# Reading a minibinder's interface with a DUF306 protein

Our target is a DUF306 domain-containing protein from Rhodobacterales: MRLSLLSFAALAACVTPALSNDITGIDWHLVGLEGQQVAWEASLRLDGDKVTGMAPCNRFFGTNTAALPDVSFGAIGATKMACPDLAAESVFFEAMQAMQRSELDQGHLFLIGPEGRIMEFAETPDAPCLSCLARQ

We start from this minibinder of 69 residues: QNMSLYEIFLENFEYMKEQGIDLNLYDKKTKKPIATVSIEEFEEFLKKVKGLSDEEVIKEFDELYDEKT

Predicted complex (target, then binder):
């Protein structure tokens, strides 16, 4: 009846609007890439249409040209410091620029790209990779 | 506390000066580094965008990006 329709719509609305406030201003540490743990460190922070963070070797910054929960990372600038993990840094930037959506689940930020591509972040670098556990 | 995009760029400029390093720009399509912005070039960019809104700074950064590519 009328109450059932309002309840259904309210649940949908609560999921969508809360995501932006829940994910901005937090240092998100990478814990999984394509359902696998990584041997290197990276993090990002989202603030409105700004993205910043630490890639394996370099500080980086860029923009999100889409509205959350959609993402579309545009141009990325990063400092040009040499370090042993530069190949991992390229992997991180390539993955990041492919992402199209964001989801928050169980306190973890998931960035989702085409064909099941996924980056999983947590508020601490030692958190478990939830997508790694669900793999296979 | 939310920083403006200008403030973020300024912090990175100061870091570049401290370390004596340049900035890489990454290709949107190939996802590879494609251009270098020197400390001096980035300083000129910062002068151009000082006092602008984030939306205006994004536009100017995209123009710098397109110019270098």
């Amino acid at each position: 009846m009328r109450l059932s329709l309002l309840s259904f719509a309210a649940l949908a609305a609560c999921v969508t609007p809360a995501l932006s406030n829940d994910i901005t201003g937090i240092d998100w540490h990478l814990v999984g890439l394509e359902g696998q743990q990584v041997a290197w460190e990276a993090s990002l922070r989202l603030d409105g249409d700004k993205v910043t963070g630490m890639a394996p070797c370099n500080r980086f910054f860029g923009t999100n040209t889409a509205a959350l929960p959609d993402v579309s990372f545009g141009a990325i600038g990063a400092t040009k410091m040499a370090c042993p993990d530069l190949a991992a840094e390229s992997v991180f930037f390539e993955a990041m620029q492919a992402m199209q959506r964001s989801e928050l689940d169980q306190g973890h930020l998931f960035l989702i790209g085409p064909e099941g591509r996924i980056m999983e972040f947590a508020e601490t670098p030692d958190a478990p990779c939830l997508s790694c556990l669900a793999r296979q | 506390q939310n920083m403006s995009l200008y403030e973020i760029f300024l912090e990175n400029f100061e870091y570049m000066k401290e370390q004596g390093i340049d900035l890489n720009l990454y290709d949107k399509k190939t996802k590879k580094p494609i251009a270098t912005v020197s400390i001096e070039e980035f300083e000129e960019f910062l002068k151009k965008v000082k006092g602008l809104s984030d939306e205006e700074v994004i536009k100017e950064f995209d123009e710098l990006y397109d110019e270098k590519t």

The site lies mostly on the target's strands. Its Phe61 offers an aromatic surface, the stretch from Ile76 to Lys80 offers backbone hydrogen bonds, and a loop presents Asp49 and Lys50. Helical residues, including Phe93, Glu94 and Gln97, border the site. The binder pairs its first strand with the target and gathers side chains from three helices around the aromatic ring.

Every structure and outcome here is computed rather than measured, with binding predicted from how a model scores the interface. We compare each design with the best so far, which we call the parent.

## The helices around target Phe61

We begin with F9M, in the binder's first helix, where Phe9 rests against target Phe61. This design comes out far ahead in the prediction and becomes the parent. Met9 touches the same ring, so the contacts alone don't explain the gain. Perhaps a flexible, nonpolar chain fits this crowded spot more easily than a rigid ring does.

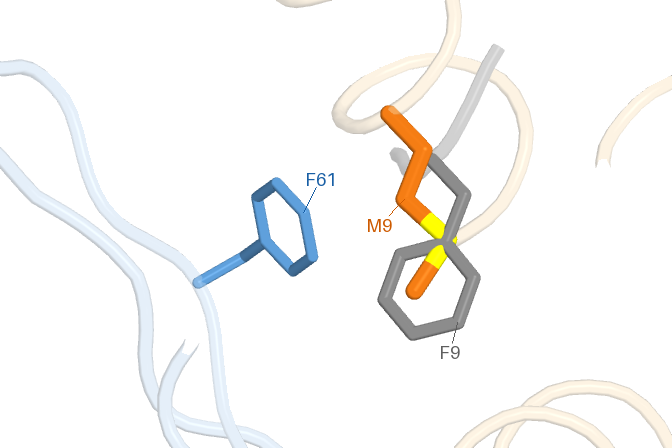
F9M beside target Phe61, with the old side chain in gray, the new one in orange and target residues in blue. Each close-up shows one of several predicted models, with close polar atoms joined by dashes; the description keeps to bonds found in a majority of the models.

Now take M16I/I58K. Binder Met16, in the first helix, only grazes target Thr79, while Ile58, in the third, lies against target Asp49 and Thr63. The pair is far inferior by the score, and we keep the parent. The model cannot place this binder reliably, so we have no new contacts to read. Burying a charge at 58 could be costly, as could a beta-branched residue in the helix at 16, but we can't separate the two.

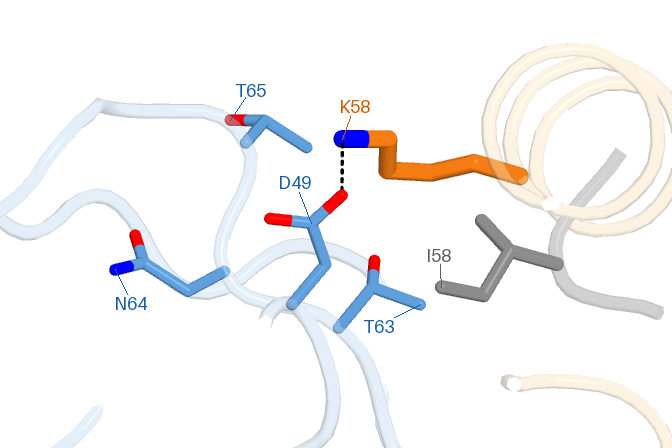
I58K with target Asp49, Thr63, Asn64 and Thr65.

M9Q/I58L changes the methionine on target Phe61 together with that same isoleucine by target Asp49 and Thr63. In the prediction it falls far behind, again without a trustworthy bound structure. Glutamine is about as long as methionine, but its polar amide probably suits the aromatic patch less well. Leucine's different branching may also matter.

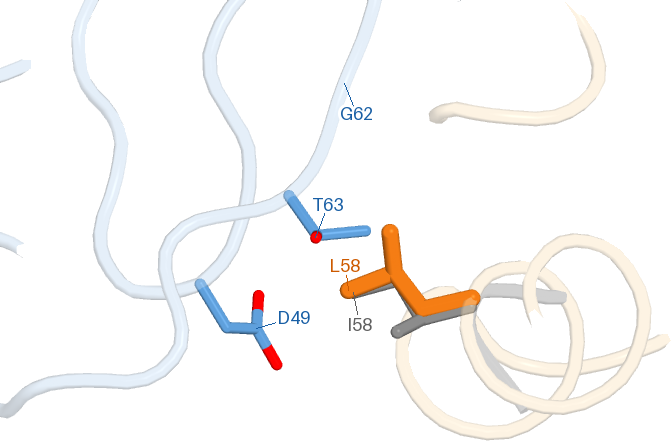
I58L, with the variant laid onto the parent's pose, near target Asp49, Gly62 and Thr63.

With I8R/I21A we alter two binder isoleucines: Ile8 in the first helix touches target Thr52, and Ile21 in the following loop meets target Thr79, Lys80 and Met81. By the score, the result is inferior by a wide margin. Arg8 still reaches Thr52 but sits near another positive charge, target Arg45, and Ala21 only skims Lys80 and Met81. Repulsion and lost packing are both plausible causes.

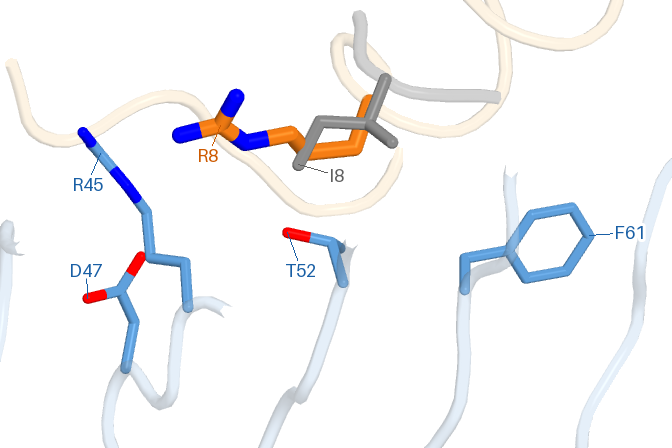
I8R among target Arg45, Asp47, Thr52 and Phe61.

## The loops flanking the first strand

K31G lies in the loop between the binder's strands, where Lys31 leans on target Glu94 and Gln97. It is superior by the score, so Gly31 joins Met9 in the parent. The glycine backbone forms a hydrogen bond to target Ser90, while elsewhere binder Thr36 loses its bond to target Lys80. Glycine allows backbone angles that other residues resist, which may let the loop settle against the target's helix.

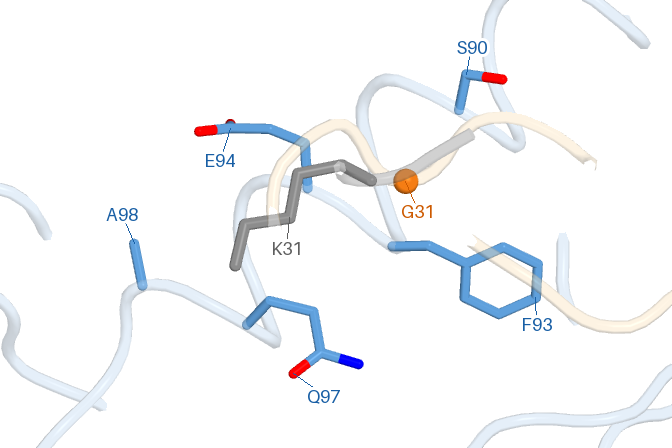
K31G facing target Ser90, Phe93, Glu94, Gln97 and Ala98.

At the strand's other end comes I21N/D22N. In this parent, Ile21 contacts target Thr79 and Met81, and Asp22 bonds backbone to backbone with target Lys80. The design comes out behind in the prediction. Asn22 preserves the backbone bond, but Asn21 now packs only against Lys80. Losing nonpolar contact with Met81 is a likely cost, though removing a negative charge near the lysine could contribute.

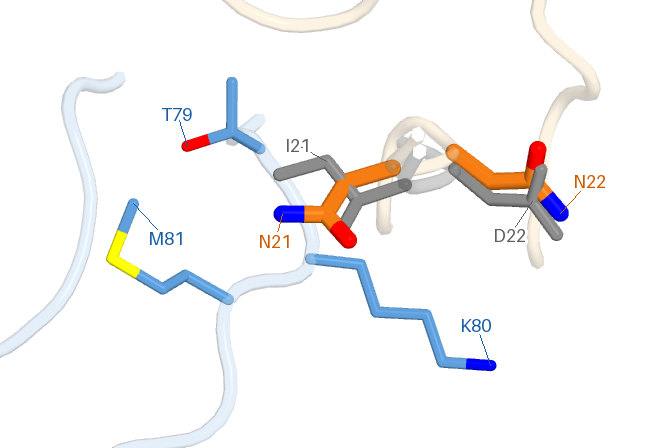
I21N/D22N alongside target Thr79, Lys80 and Met81.

What about K32R, at a binder loop lysine that just brushes target Ser90? The score is essentially unchanged, and the parent stays. Arg32 makes equally faint contact, as we might expect when one long, positive side chain replaces another at the rim.

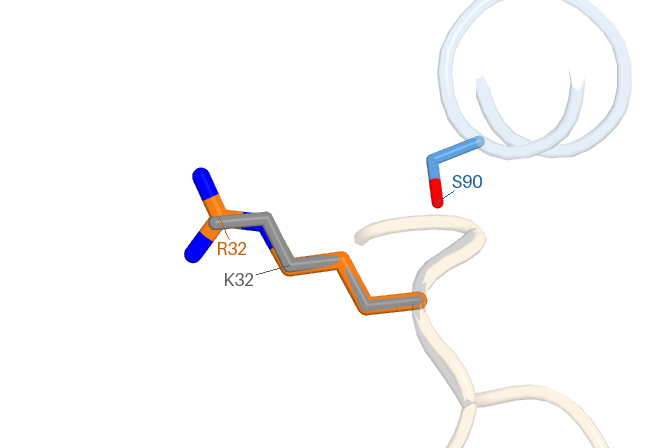
K32R near target Ser90.

In the same loop, K29V replaces a lysine that hardly reaches target Glu94. This one draws level in the prediction and is not kept. Val29 is just as peripheral, which suggests that the lysine gains little from the nearby acid.

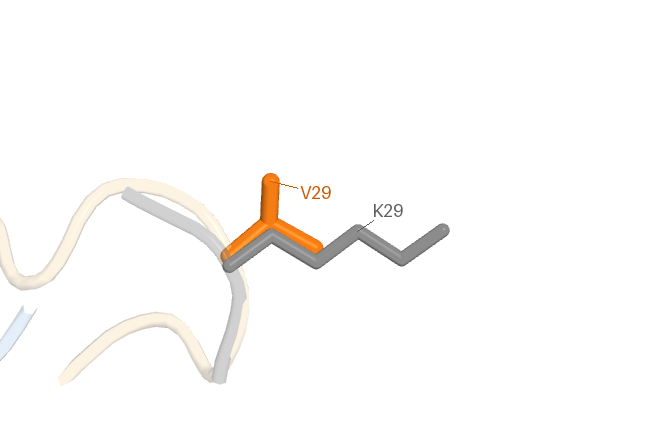
K29V, with no target residue close enough to be drawn.

## The paired strand and the packing beside it

N24W sits on the binder's first strand. Asn24 pairs its backbone with target Ala78 and lies against target Lys80. The design is inferior by the score, so asparagine stays. Trp24 keeps both interactions, and binder Leu23 and Thr36 even gain packing on target Gly77 and Lys80, respectively. These contacts don't account for the loss; possibly a bulky ring suits this position less well than a small polar group.

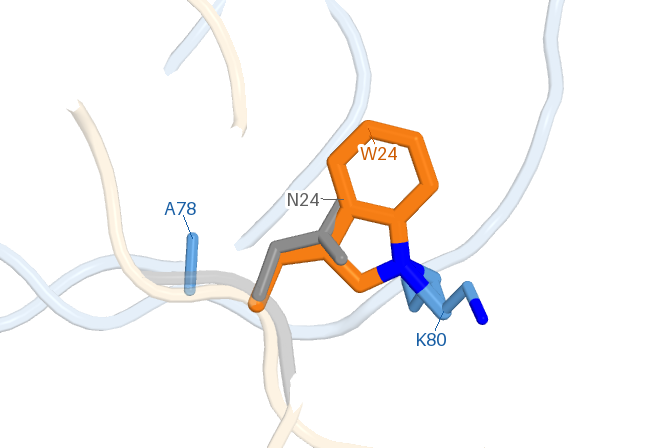
N24W with target Ala78 and Lys80.

F42I takes us to the binder's second helix, where Phe42 meets the ring of target Phe61. The prediction puts it far behind the parent. Ile42 has no persistent contact with the target, although binder Leu23 gains contact with target Gly77 and binder Thr36 bonds to target Lys80. The shorter, branched side chain may leave a gap beside the ring that nothing in this parent fills.

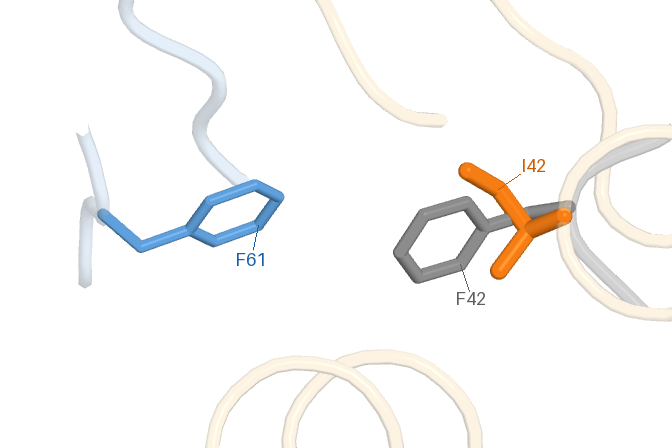
F42I and target Phe61.

Next is L5M/Y26I. Leu5, in the binder's first helix, touches target Lys50. Tyr26, on its first strand, pairs its backbone with target Ile76 and packs against that residue, Ala78 and Phe93. The design comes out ahead in the prediction, and both changes are carried forward.

Met5 keeps Lys50 and also reaches target Gly62, while Ile26 retains all the tyrosine's partners. Binder Ile8, Ile21 and Leu23 gain contact with target Phe61, Lys80 and Gly77, respectively, and binder Lys28 leaves target Gly74. Methionine's reach and isoleucine's preference for strands could each help, but neither is tested alone.

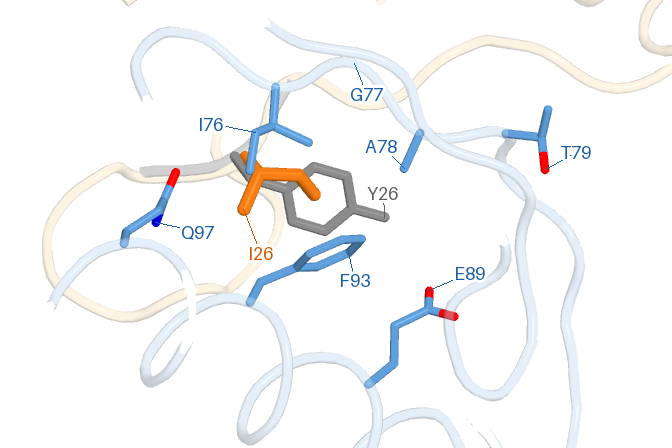
Y26I with nearby target residues, including Ile76, Ala78 and Phe93.

## The rim and the aromatic patch

T30K changes a binder loop threonine that lightly touches target Ser90 and Glu94. It is neither superior nor inferior by the score, and we leave it aside. Lys30 stays on the fringe of both residues, while binder Ile8 loses contact with target Lys50 and binder Asp27 loses a backbone bond to target Gln97. Simply putting a positive charge near Glu94 seems to offer no net benefit.

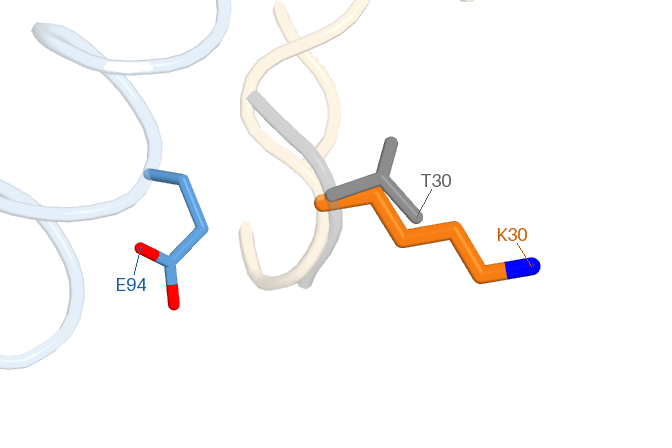
T30K near target Glu94.

D22E lengthens the binder acid whose backbone bonds to target Lys80. The prediction is about even, so Asp22 remains. Glu22 holds the backbone bond and adds a salt bridge to that lysine, while binder Thr36 loses its hydrogen bond to it. The two effects may cancel, or the bridge may be worth little in competition with water.

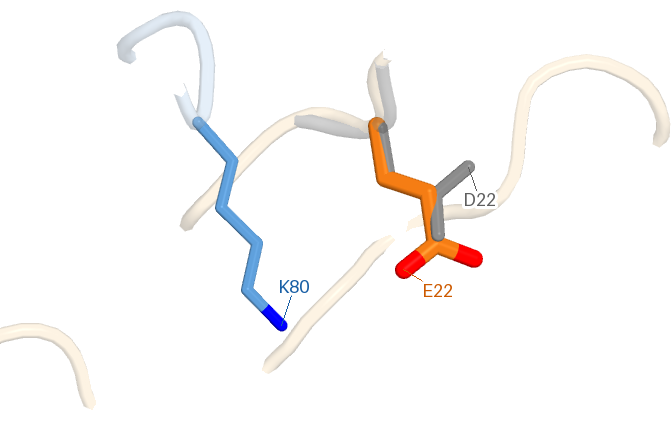
D22E beside target Lys80.

With F42N we return to the binder phenylalanine that rests on target Phe61. This design roughly ties with the parent by the score and is not adopted. Like Ile42 earlier, Asn42 makes no lasting target contact, but now binder Met5 packs against the ring. The isoleucine was tested with Leu5 in place, so methionine may be covering the vacancy here. Since the parents differ, we can't rank the two replacements directly.

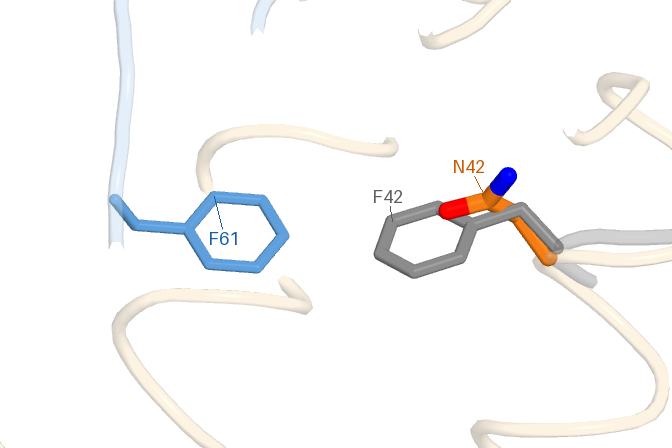
F42N and target Phe61.

Consider Y15I, in the binder's first helix, where Tyr15 spans target Arg59, Thr79 and Met81. It comes out level in the prediction, and the parent keeps its tyrosine. Ile15 holds Arg59 and Thr79 but gives up Met81. Binder Ile21 also loses target Thr79, and binder Thr36 trades its hydrogen bond with target Lys80 for packing. A smaller nonpolar side chain appears sufficient here.

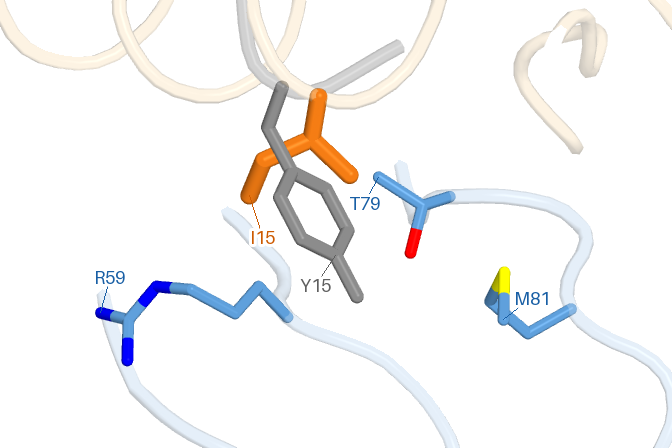
Y15I with target Arg59, Thr79 and Met81.

I21V trims one carbon from the binder loop residue lying against target Thr79, Lys80 and Met81. The score hardly moves, and Ile21 stays. Val21 loses Thr79 but keeps Lys80 and Met81. The alanine and asparagine variants both lose firm packing on Met81, so that may be the contact that counts, although each comes with a second change.

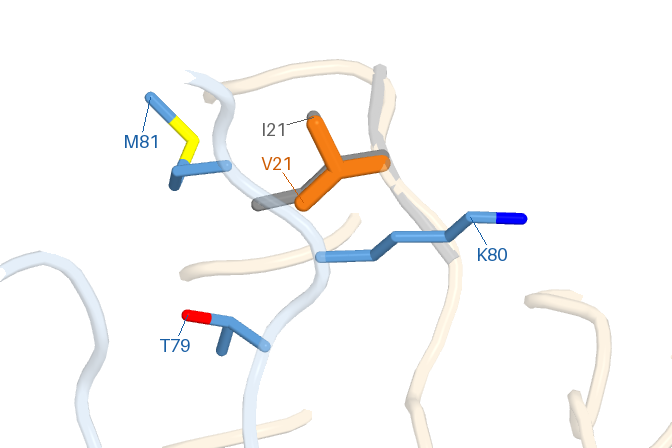
I21V next to target Thr79, Lys80 and Met81.

K29Y puts a ring in place of the binder loop lysine, which in this parent only grazes target Glu94 and Gln97. The prediction shows no real difference, so the change is dropped. Tyr29 has the same glancing contacts. Together with the valine result, this suggests a position too far out for its side chain to matter much.

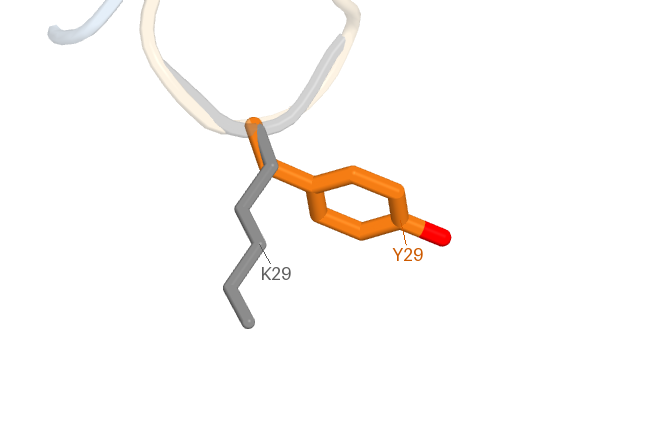
K29Y, with no target residue near enough to appear.

## The interface as a whole

The best design overall carries L5M/F9M/Y26I/K31G: QNMSMYEIMLENFEYMKEQGIDLNLIDKKTGKPIATVSIEEFEEFLKKVKGLSDEEVIKEFDELYDEKT

It is far superior to the start by the score, and the model is confident in its predicted interface.

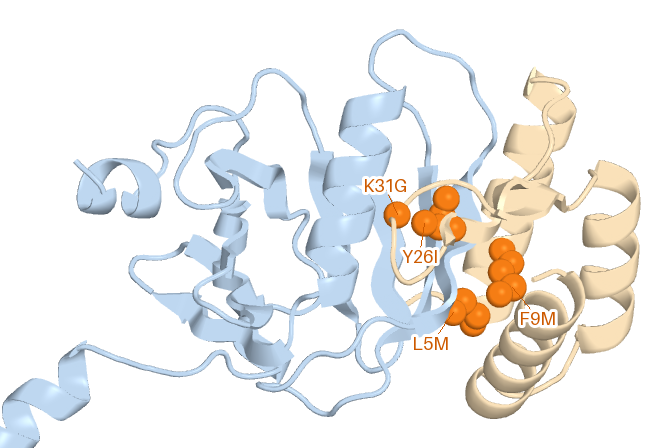
The whole final complex, with the target in pale blue, the binder in pale orange and the side chains that differ from the start as orange spheres.

So what does this target want? The predictions favor well-fitted, largely nonpolar packing around its Phe61, supplied by binder Ile8, Met9, Asn12, Leu23, Phe42 and the binder's own Phe61. Methionine over phenylalanine at 9 is the clearest gain. They also favor backbone pairing from binder positions 22, 24 and 26 to target Lys80, Ala78 and Ile76, and a glycine at 31 that bonds to target Ser90. Binder Met5 and Ile26 are favored as a pair, and position 21 accepts isoleucine or valine against target Met81.

On the binder, the predictions argue against tryptophan at 24 and against isoleucine at 42, at least alongside Leu5. From paired changes only, they also caution against arginine at 8, glutamine at 9, a tiny or polar residue at 21, and replacing Ile58. The changes tried at loop positions 29, 30 and 32 make little difference, so predicted binding seems to rest mainly on the paired strand and the fit around the target's aromatic ring.